Reshaping a nanobody against a Spo0A homolog

Our target is the stage 0 sporulation protein A homolog from a Clostridiales bacterium: MIQEICVIDDNGADLIVDIRKAFMEKQEKIKLTLKNTKQLEDVLDMIPNLIIINEDKLEINIYDMVKQIRNDDNNSITPIIVVSSNSSKRHAIDVMKEMVQYYIRRPFESEYVYYLIKNFLELLQINRRISPLTGLPRKCTNTSRNKKENIKKRKISECYI

Our starting binder is a nanobody, numbered sequentially rather than by antibody convention: QVQLQESGGGLVQAGGSLRLSCAASGSTSGIYGMGWYRQAPGKQREFVAISFEGENYYAGSVKGRFTISRDNAKNTVYLQMNSLEPEDTAVYYCNVRAGNNQYWGQGTQVTVSA

Structure prediction before any mutation:
């Protein structure tokens, strides 16, 4: 299954190519879209399944980037992975406190990144099921842990479907 | 070992077009990516475009004006540059990714006059 993944990178294409190479070596397809900080509105409009941010030479600081994503109604819970050459454990912890799901330090091995992304996407797929009855994305609510009748329709702009 | 031969640079007026070519030879069976970077005087080398397995990625500053393409039979990558602006003036370098290595051309000058 191909999921929509957006890579935000102001420093070029090295990260998106590294990820593509890692999946190519496992003979798997992955669709990645490259954007930069100036295109953040386009990223938010995509409502991607996963956002991967290259922190290296990012034109705004990582905290402001994550804040802008979380303040968008349609992306308040979109998973974020940050990739960085900053090896400080304190920095990694501080970034993860901002609802960043993973922090990957450079240098990294291709196979490590492959399994990290693949396992994460599989987890997202299990948790984000499309309704078989309509073919439309189901509303995700704070009540999603209560499964009896509670996947309910709300206005799409409120529900991040 | 991969050897690169770039061509197609030159002088052009603003609004004009150029097409760059880069042919790879030698140990080419492991090539998975071919692309272009550029370096203007006094600036760091910056990404322009890369082609990876039929997917093309562009720097925001050139998207819509530049088109990358590959001929895999010839191990050659092309950069069609349209609507050139003086800010596109730079030395353009071919970049080839094979195995765990990157290979760089010697560069070709593109000059866009006002």
């Amino acid at each position: 299954m191909i999921q929509e993944i957006c890579v935000i990178d102001d420093n070029g294409a090295d990260l998106i190519v590294d990820i593509r190479k890692a999946f190519m070596e496992k003979q798997e397809k992955i669709k990645l879209t490259l954007k930069n900080t100036k295109q953040l509105e386009d990223v938010l409009d995509m409502i991607p399944n996963l956002i991967i941010i290259n922190e290296d030479k990012l034109e705004i600081n990582i905290y402001d980037m994550v804040k802008q994503i979380r303040n968008d109604d349609n992306n308040s819970i979109t998973p974020i992975i940050v990739v960085s050459s900053n090896s400080s454990k304190r920095h990694a912890i501080d970034v993860m406190k901002e609802m960043v799901q993973y922090y990957i330090r450079r240098p990294f091995e291709s196979e490590y990144v492959y399994y990290l992304i693949k396992n994460f996407l599989e987890l997202l797929q299990i948790n984000r099921r499309i309704s078989p009855l309509t073919g439309l994305p189901r509303k995700c609510t704070n009540t999603s842990r209560n499964k009896k009748e509670n996947i309910k329709k709300r206005k799409i702009s409120e529900c991040y479907i | 070992q991969v050897q690169l031969q770039e061509s197609g640079g030159g002088l052009v007026q603003a609004g004009g077009s150029l097409r760059l070519s880069c042919a790879a030879s030698g140990s080419t069976s492991g090539i998975y990516g071919m692309g272009w970077y550029r370096q203007a005087p006094g600036k760091q080398r910056e990404f322009v475009a890369i082609s990876f397995e039929g997917e093309n990625y562009y720097a925001g500053s050139v998207k819509g004006r530049f088109t990358i393409s590959r001929d895999n039979a010839k191990n050659t990558v092309y950069l069609q540059m349209n609507s050139l602006e003086p800010e596109d003036t730079a030395v353009y370098y071919c970049n080839v990714r094979a195995g765990n290595n990157q290979y760089w051309g010697q560069g070709t000058q593109v000059t866009v006059s006002a």

The site centres on a target helix bearing Asp14, Ile16, Val17, Arg20, Lys21 and Met24, with Leu34 on a nearby strand. All three of the nanobody's CDR loops meet it, helped by the framework. Every structure and binding outcome here is computed, not measured. Each mutant is built on the best design so far, the incumbent, and compared with it.

We begin with p.Tyr57Leu in CDR2, where the tyrosine rests against target Ile16 and Leu34 and hydrogen-bonds to Arg20. Predicted affinity stands far below the incumbent's. Leucine keeps only Ile16, suggesting that a hydrophobic side chain alone is insufficient here.

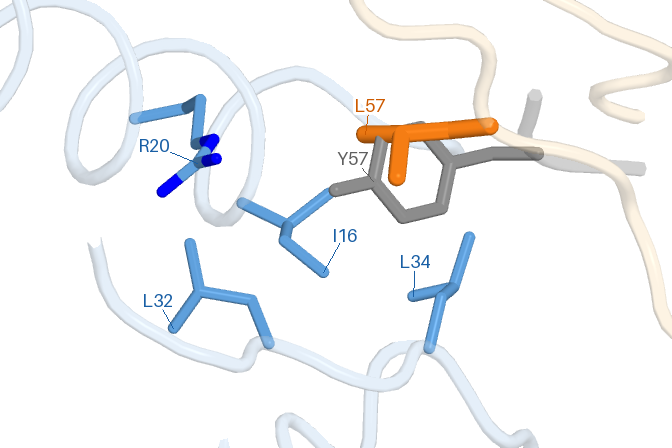
Here is p.Tyr57Leu, with the old side chain gray, the new one orange, and target residues, including Ile16, Arg20 and Leu34, blue. Throughout, dashed lines are the polar contacts of just the one model drawn; the description keeps to bonds found in a majority of the models.

Next, p.Glu55Thr replaces a CDR2 glutamate lying against target Arg20. Against the incumbent, the prediction comes out worse. Threonine hydrogen-bonds to that arginine, but a neutral group probably cannot make up for the lost negative charge.

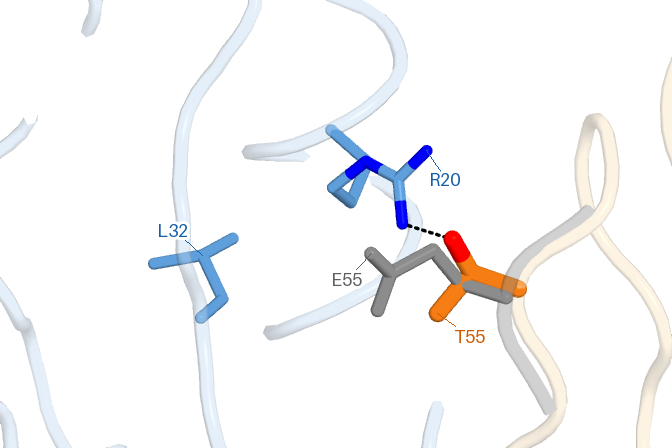
We see p.Glu55Thr beside target Arg20 and Leu32.

Now p.Tyr57Met changes the tyrosine touching target Ile16, Arg20 and Leu34, while p.Asn100Asp changes a CDR3 hydrogen-bond partner of target Lys21. The computed verdict is a greatly impaired binder. Aspartate forms a salt bridge with Lys21, but methionine, like leucine, retains only Ile16, which may outweigh that gain.

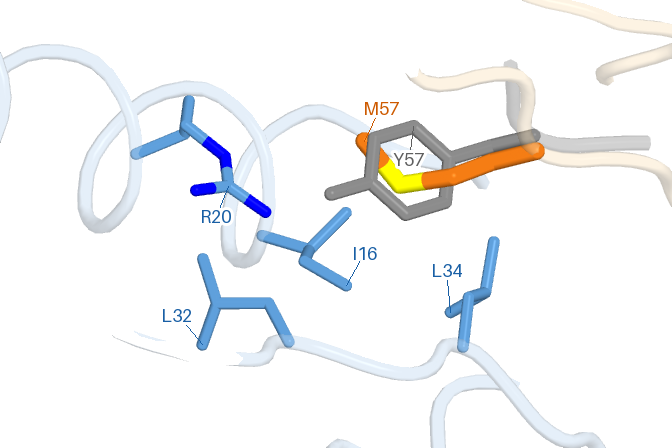
This is p.Tyr57Met near target Ile16, Arg20 and Leu34.

Take p.Phe52Tyr with p.Tyr58Phe, both in CDR2. Binder Phe52 covers target Val17, Arg20, Lys21 and Met24, while binder Tyr58 grazes target Leu34. Compared with the incumbent, this mutant shows a large loss of predicted affinity. It cannot be placed reliably on the target, so contacts offer no explanation.

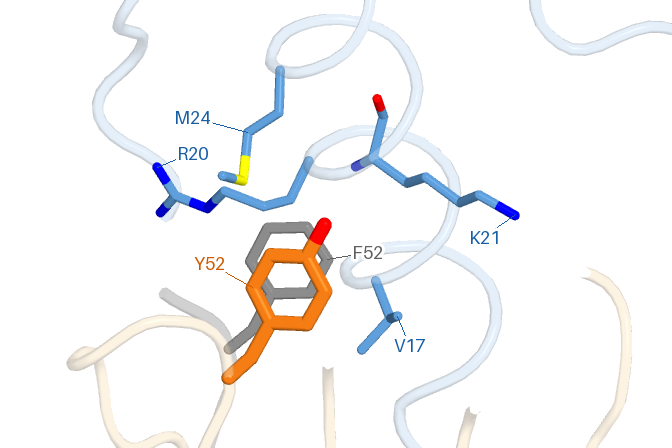
Target Val17, Arg20, Lys21 and Met24 surround p.Phe52Tyr.

Suppose p.Phe52Tyr comes with p.Tyr57Ile, altering both the ring on the target helix and the ring reaching target Leu34. This form is predicted to grip far less tightly. Its placement is again uncertain, and we cannot divide the blame.

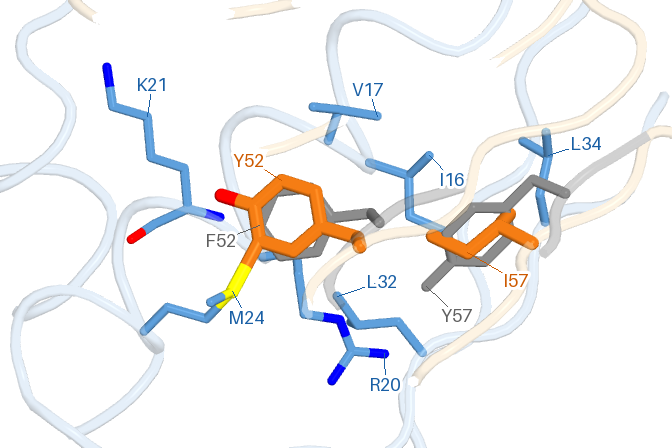
Here are p.Phe52Tyr and p.Tyr57Ile near target Arg20, Met24 and Leu34.

With p.Glu53His and p.Tyr57Lys, we change a CDR2 glutamate touching target Met24 and the tyrosine bonded to target Arg20. The pair is expected to leave binding much weaker. No dependable arrangement emerges, though repulsion between lysine and the arginine is a plausible contributor.

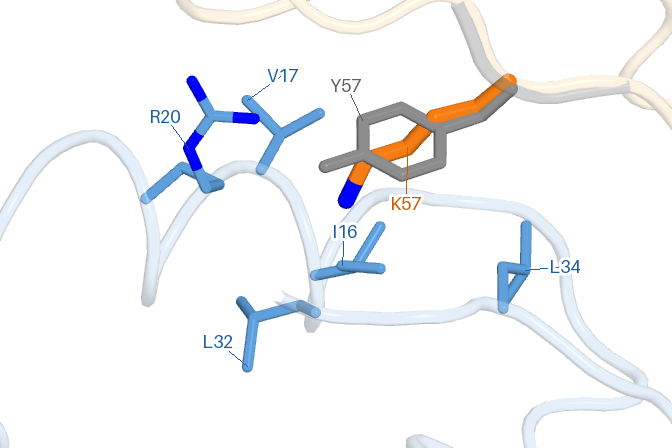
Laid onto the earlier pose, p.Tyr57Lys appears near target Ile16, Arg20 and Leu34.

Consider p.Glu55Gln with p.Asn100Glu, at positions contacting target Arg20 and Lys21 respectively. Modelled affinity falls far below the incumbent's. Glutamine finds no steady partner, and the new glutamate touches Lys21 but sits near target Glu25. Both lost attraction and new repulsion may matter.

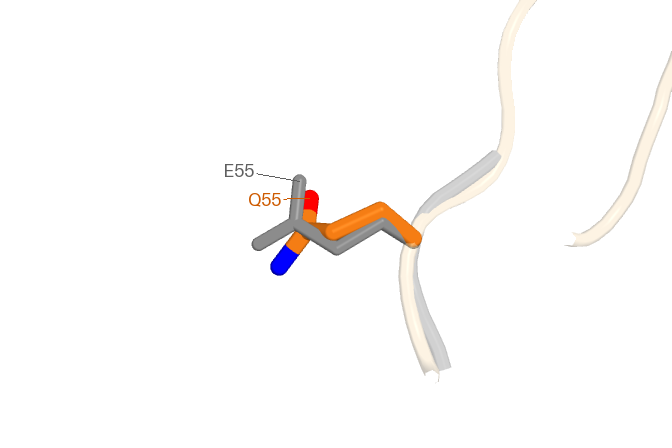
We see p.Glu55Gln with the old binder laid onto the new pose and no target residue close enough to draw.

Then come p.Glu53Asp, at the contact with target Met24, and p.Tyr57Asp, at the contact with target Ile16, Arg20 and Leu34. The prediction is better than the incumbent's, and both substitutions carry forward. Binder Asp57 forms a salt bridge with Arg20 and still touches Leu34, while binder Asp53 merely brushes target Lys29. Charge pairing is the likely benefit, although neither substitution is tested alone.

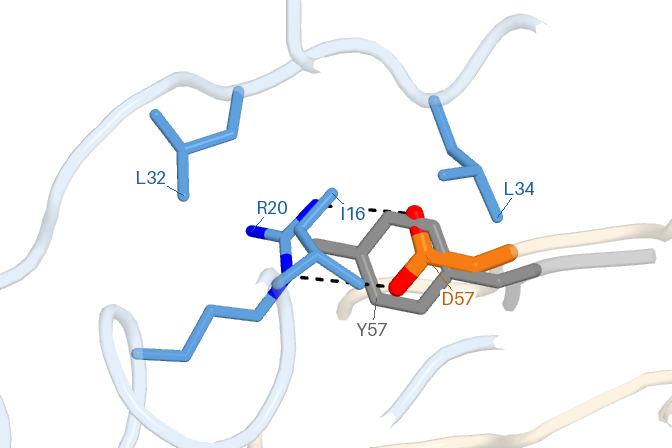
This is p.Tyr57Asp beside target Ile16, Arg20 and Leu34.

On this background, p.Asp53Leu replaces the residue brushing target Lys29, and p.Arg97Leu replaces a CDR3 arginine that pairs with target Asp14 and leans on Val17. The computed verdict is a severely impaired binder. It has no trustworthy placement, but losing the salt bridge is a reasonable suspect.

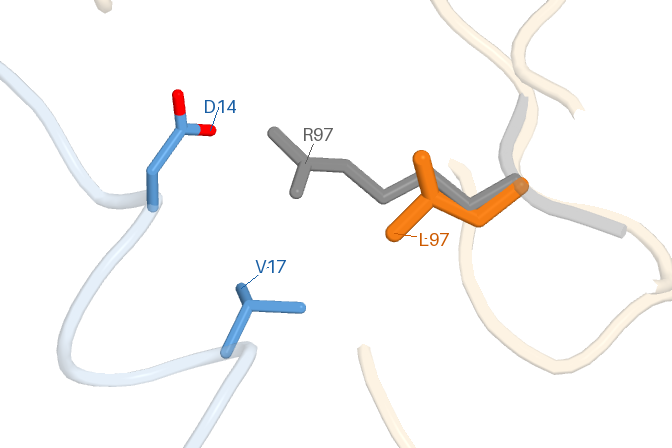
Laid onto the earlier pose, p.Arg97Leu faces target Asp14 and Val17.

Now pair p.Glu55Asp with p.Asp57His. Both old residues contact target Arg20, the aspartate through a salt bridge. Relative to the incumbent, predicted affinity drops sharply. Binder Asp55 takes over the bridge and histidine touches target Ile16 and Leu34, but binder Ile50 and Phe52 lose contacts along the helix. Perhaps the loop sits less well without position 57 tied to Arg20.

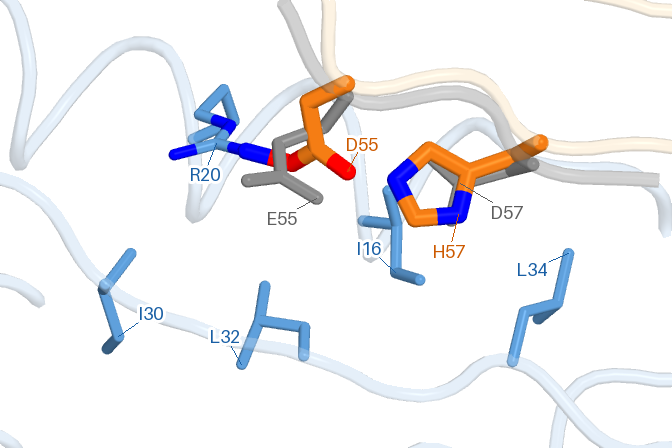
Here are p.Glu55Asp and p.Asp57His near target Ile16, Arg20 and Leu34.

What about p.Arg97Leu alone, changing the partner of target Asp14 and Val17? This form is predicted to hold far less tightly. Again it cannot be placed with confidence, but now one substitution is responsible, presumably because leucine offers Asp14 neither charge nor hydrogen bonds.

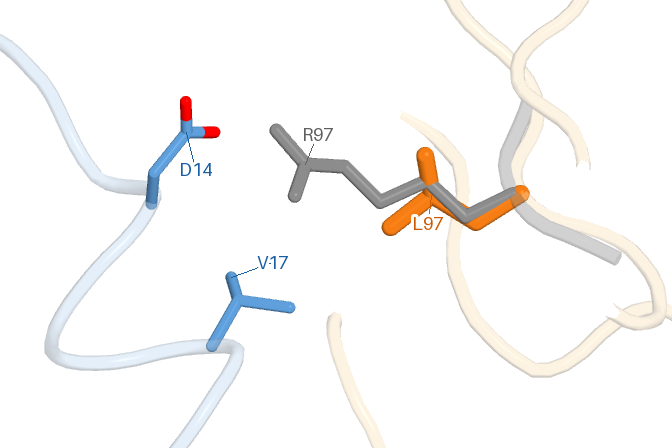
The single p.Arg97Leu mutant is laid onto the earlier pose beside target Asp14 and Val17.

Next, p.Asp57Val and p.Arg97Val replace the salt-bridge partners of target Arg20 and Asp14. Together they are expected to leave binding far weaker. The valines touch target Leu34 and Val17 respectively, and the nanobody sits differently, suggesting that the bridges help orient it.

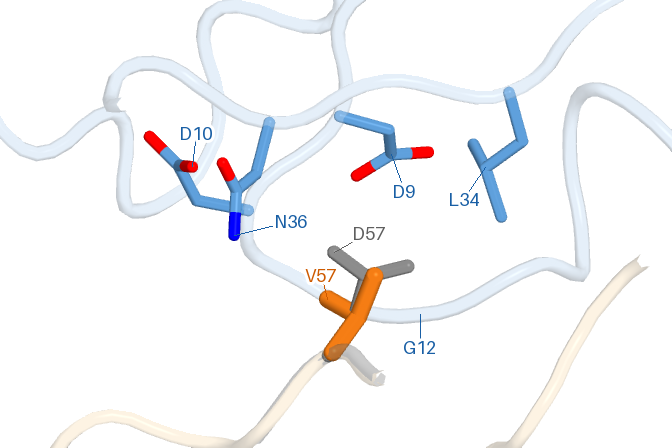
With the old binder laid onto the new pose, p.Asp57Val appears near target Gly12, Leu34 and Asn36.

By itself, p.Glu55Asp shortens the side chain lying against target Arg20. Predicted affinity stands above the incumbent's, so this substitution stays. Aspartate keeps the contact and adds a salt bridge, probably because the shorter chain positions its charge better. That points to histidine as the trouble in the earlier pairing.

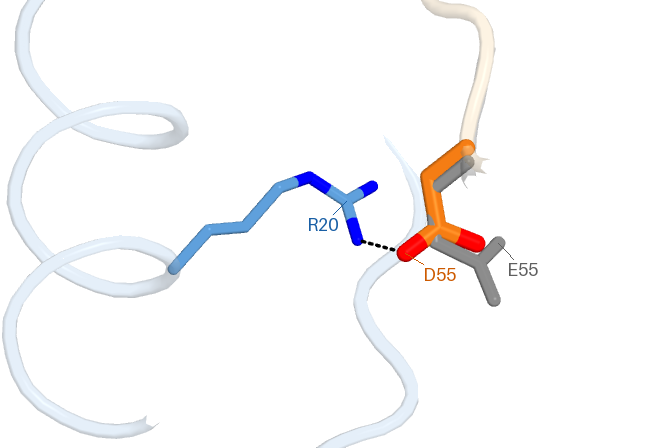
We see p.Glu55Asp beside target Arg20.

In CDR3, p.Gln102Lys changes a glutamine that hardly reaches target Asp14. The prediction is roughly equivalent, and the incumbent remains. Lysine makes a salt bridge with Asp14, which may add little because binder Arg97 already serves that charge.

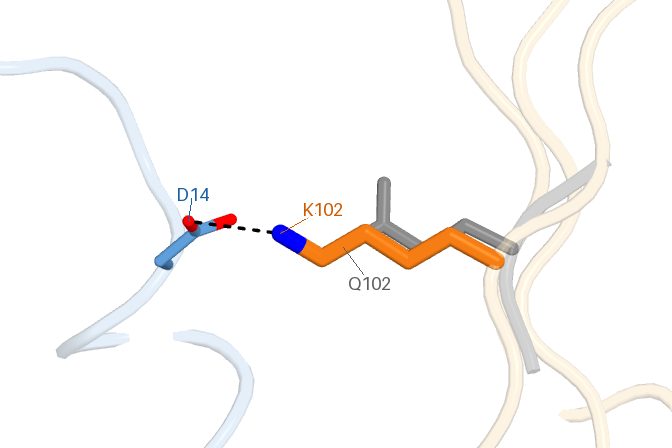
This is p.Gln102Lys beside target Asp14.

Nearby, p.Gly99Pro replaces a glycine whose backbone hydrogen-bonds to target Lys21. The computed verdict is an impaired binder. Proline only skims Lys21, binder Asn100 loses its own bond to it, and binder Arg97 leaves target Val17. The rigid ring probably distorts CDR3, and a new bridge from binder Asp55 to target Lys29 does not compensate.

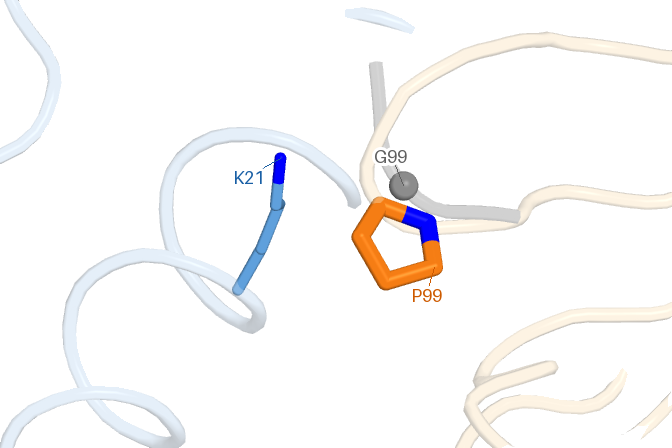
Target Lys21 is drawn with p.Gly99Pro.

With p.Asp55Trp, we replace one of the aspartates paired with target Arg20. Compared with the incumbent, the mutant shows a large loss of modelled affinity. Tryptophan touches the arginine without a salt bridge, and binder Asp57 loses a contact it had with target Ile16. Lost charge and added bulk may both contribute.

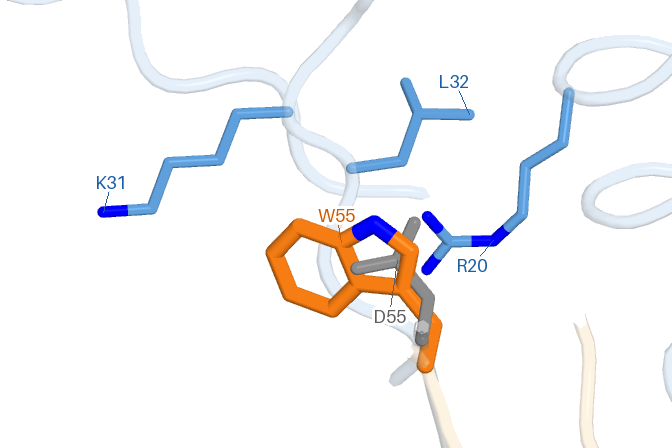
Here is p.Asp55Trp near target Arg20, Lys31 and Leu32.

Now p.Phe52Val changes the ring spanning target Val17, Arg20, Lys21 and Met24. This form is predicted to grip more tightly and becomes the incumbent. Valine keeps only Val17 and Arg20, while binder Asp53 picks up Met24. A smaller side chain may let CDR2 settle more comfortably against the helix.

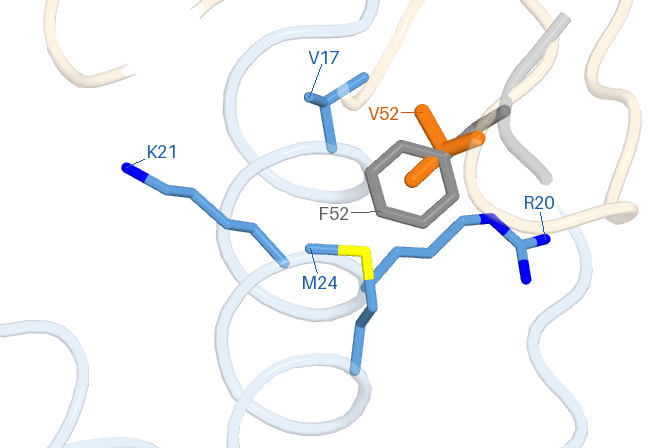
We see p.Phe52Val with target Val17, Arg20, Lys21 and Met24.

In CDR1, p.Tyr32Ala replaces a ring touching target Lys21 and Met24, while in CDR3 p.Arg97Lys changes the partner of target Asp14 and Val17. The pair is expected to leave binding much weaker. Alanine retains only Lys21. The new lysine keeps both partners and also bridges to target Asp18, but approaches target Arg106. Lost packing, charge repulsion or both could be responsible.

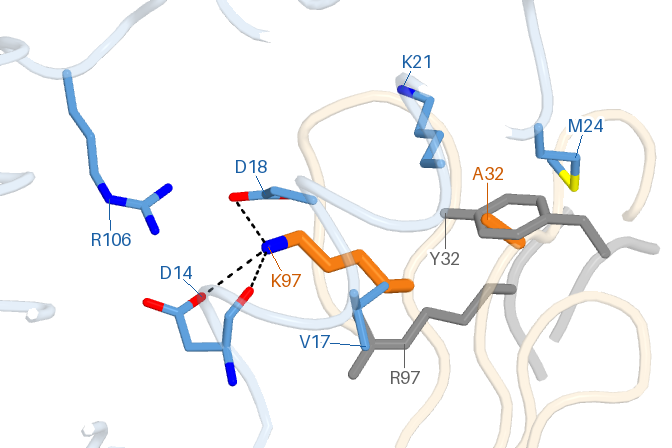
Here are p.Tyr32Ala and p.Arg97Lys near target Asp14, Asp18, Lys21, Met24 and Arg106.

The best design overall therefore carries p.Phe52Val, p.Glu53Asp, p.Glu55Asp and p.Tyr57Asp, all in CDR2. Its interface is confidently modelled, and it is predicted to bind far better than the start.

Its sequence is: QVQLQESGGGLVQAGGSLRLSCAASGSTSGIYGMGWYRQAPGKQREFVAISVDGDNDYAGSVKGRFTISRDNAKNTVYLQMNSLEPEDTAVYYCNVRAGNNQYWGQGTQVTVSA

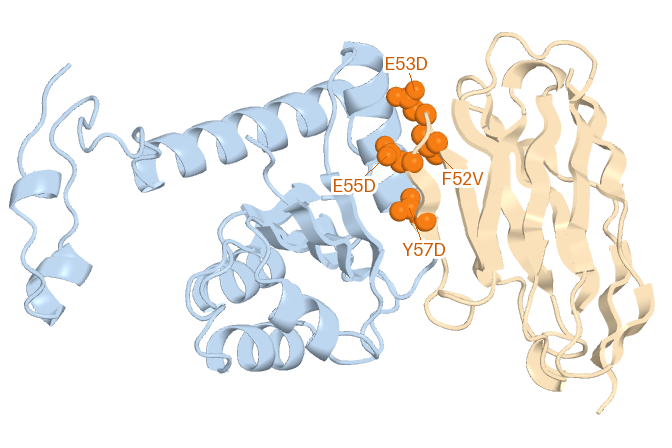
The final complex shows the target in pale blue, the binder in pale orange and the substituted side chains as orange spheres.

So what does this target want? The predictions favor aspartates at binder positions 55 and 57, both paired with target Arg20, and arginine at 97, paired with target Asp14. Between them, they favor a compact valine at 52, joining binder Ile50 on target Val17. The favored design also keeps binder Tyr32 and Asp53 against target Met24, framework Phe47 against target Gly12, Ala13 and Leu34, and binder Gly99 and Asn100 hydrogen-bonded to target Lys21, though of these only the glycine is tested alone. The predictions argue against giving up the negative charge at 55, cutting the polar link from 57 to Arg20, making 97 hydrophobic, or stiffening CDR3 with proline at 99.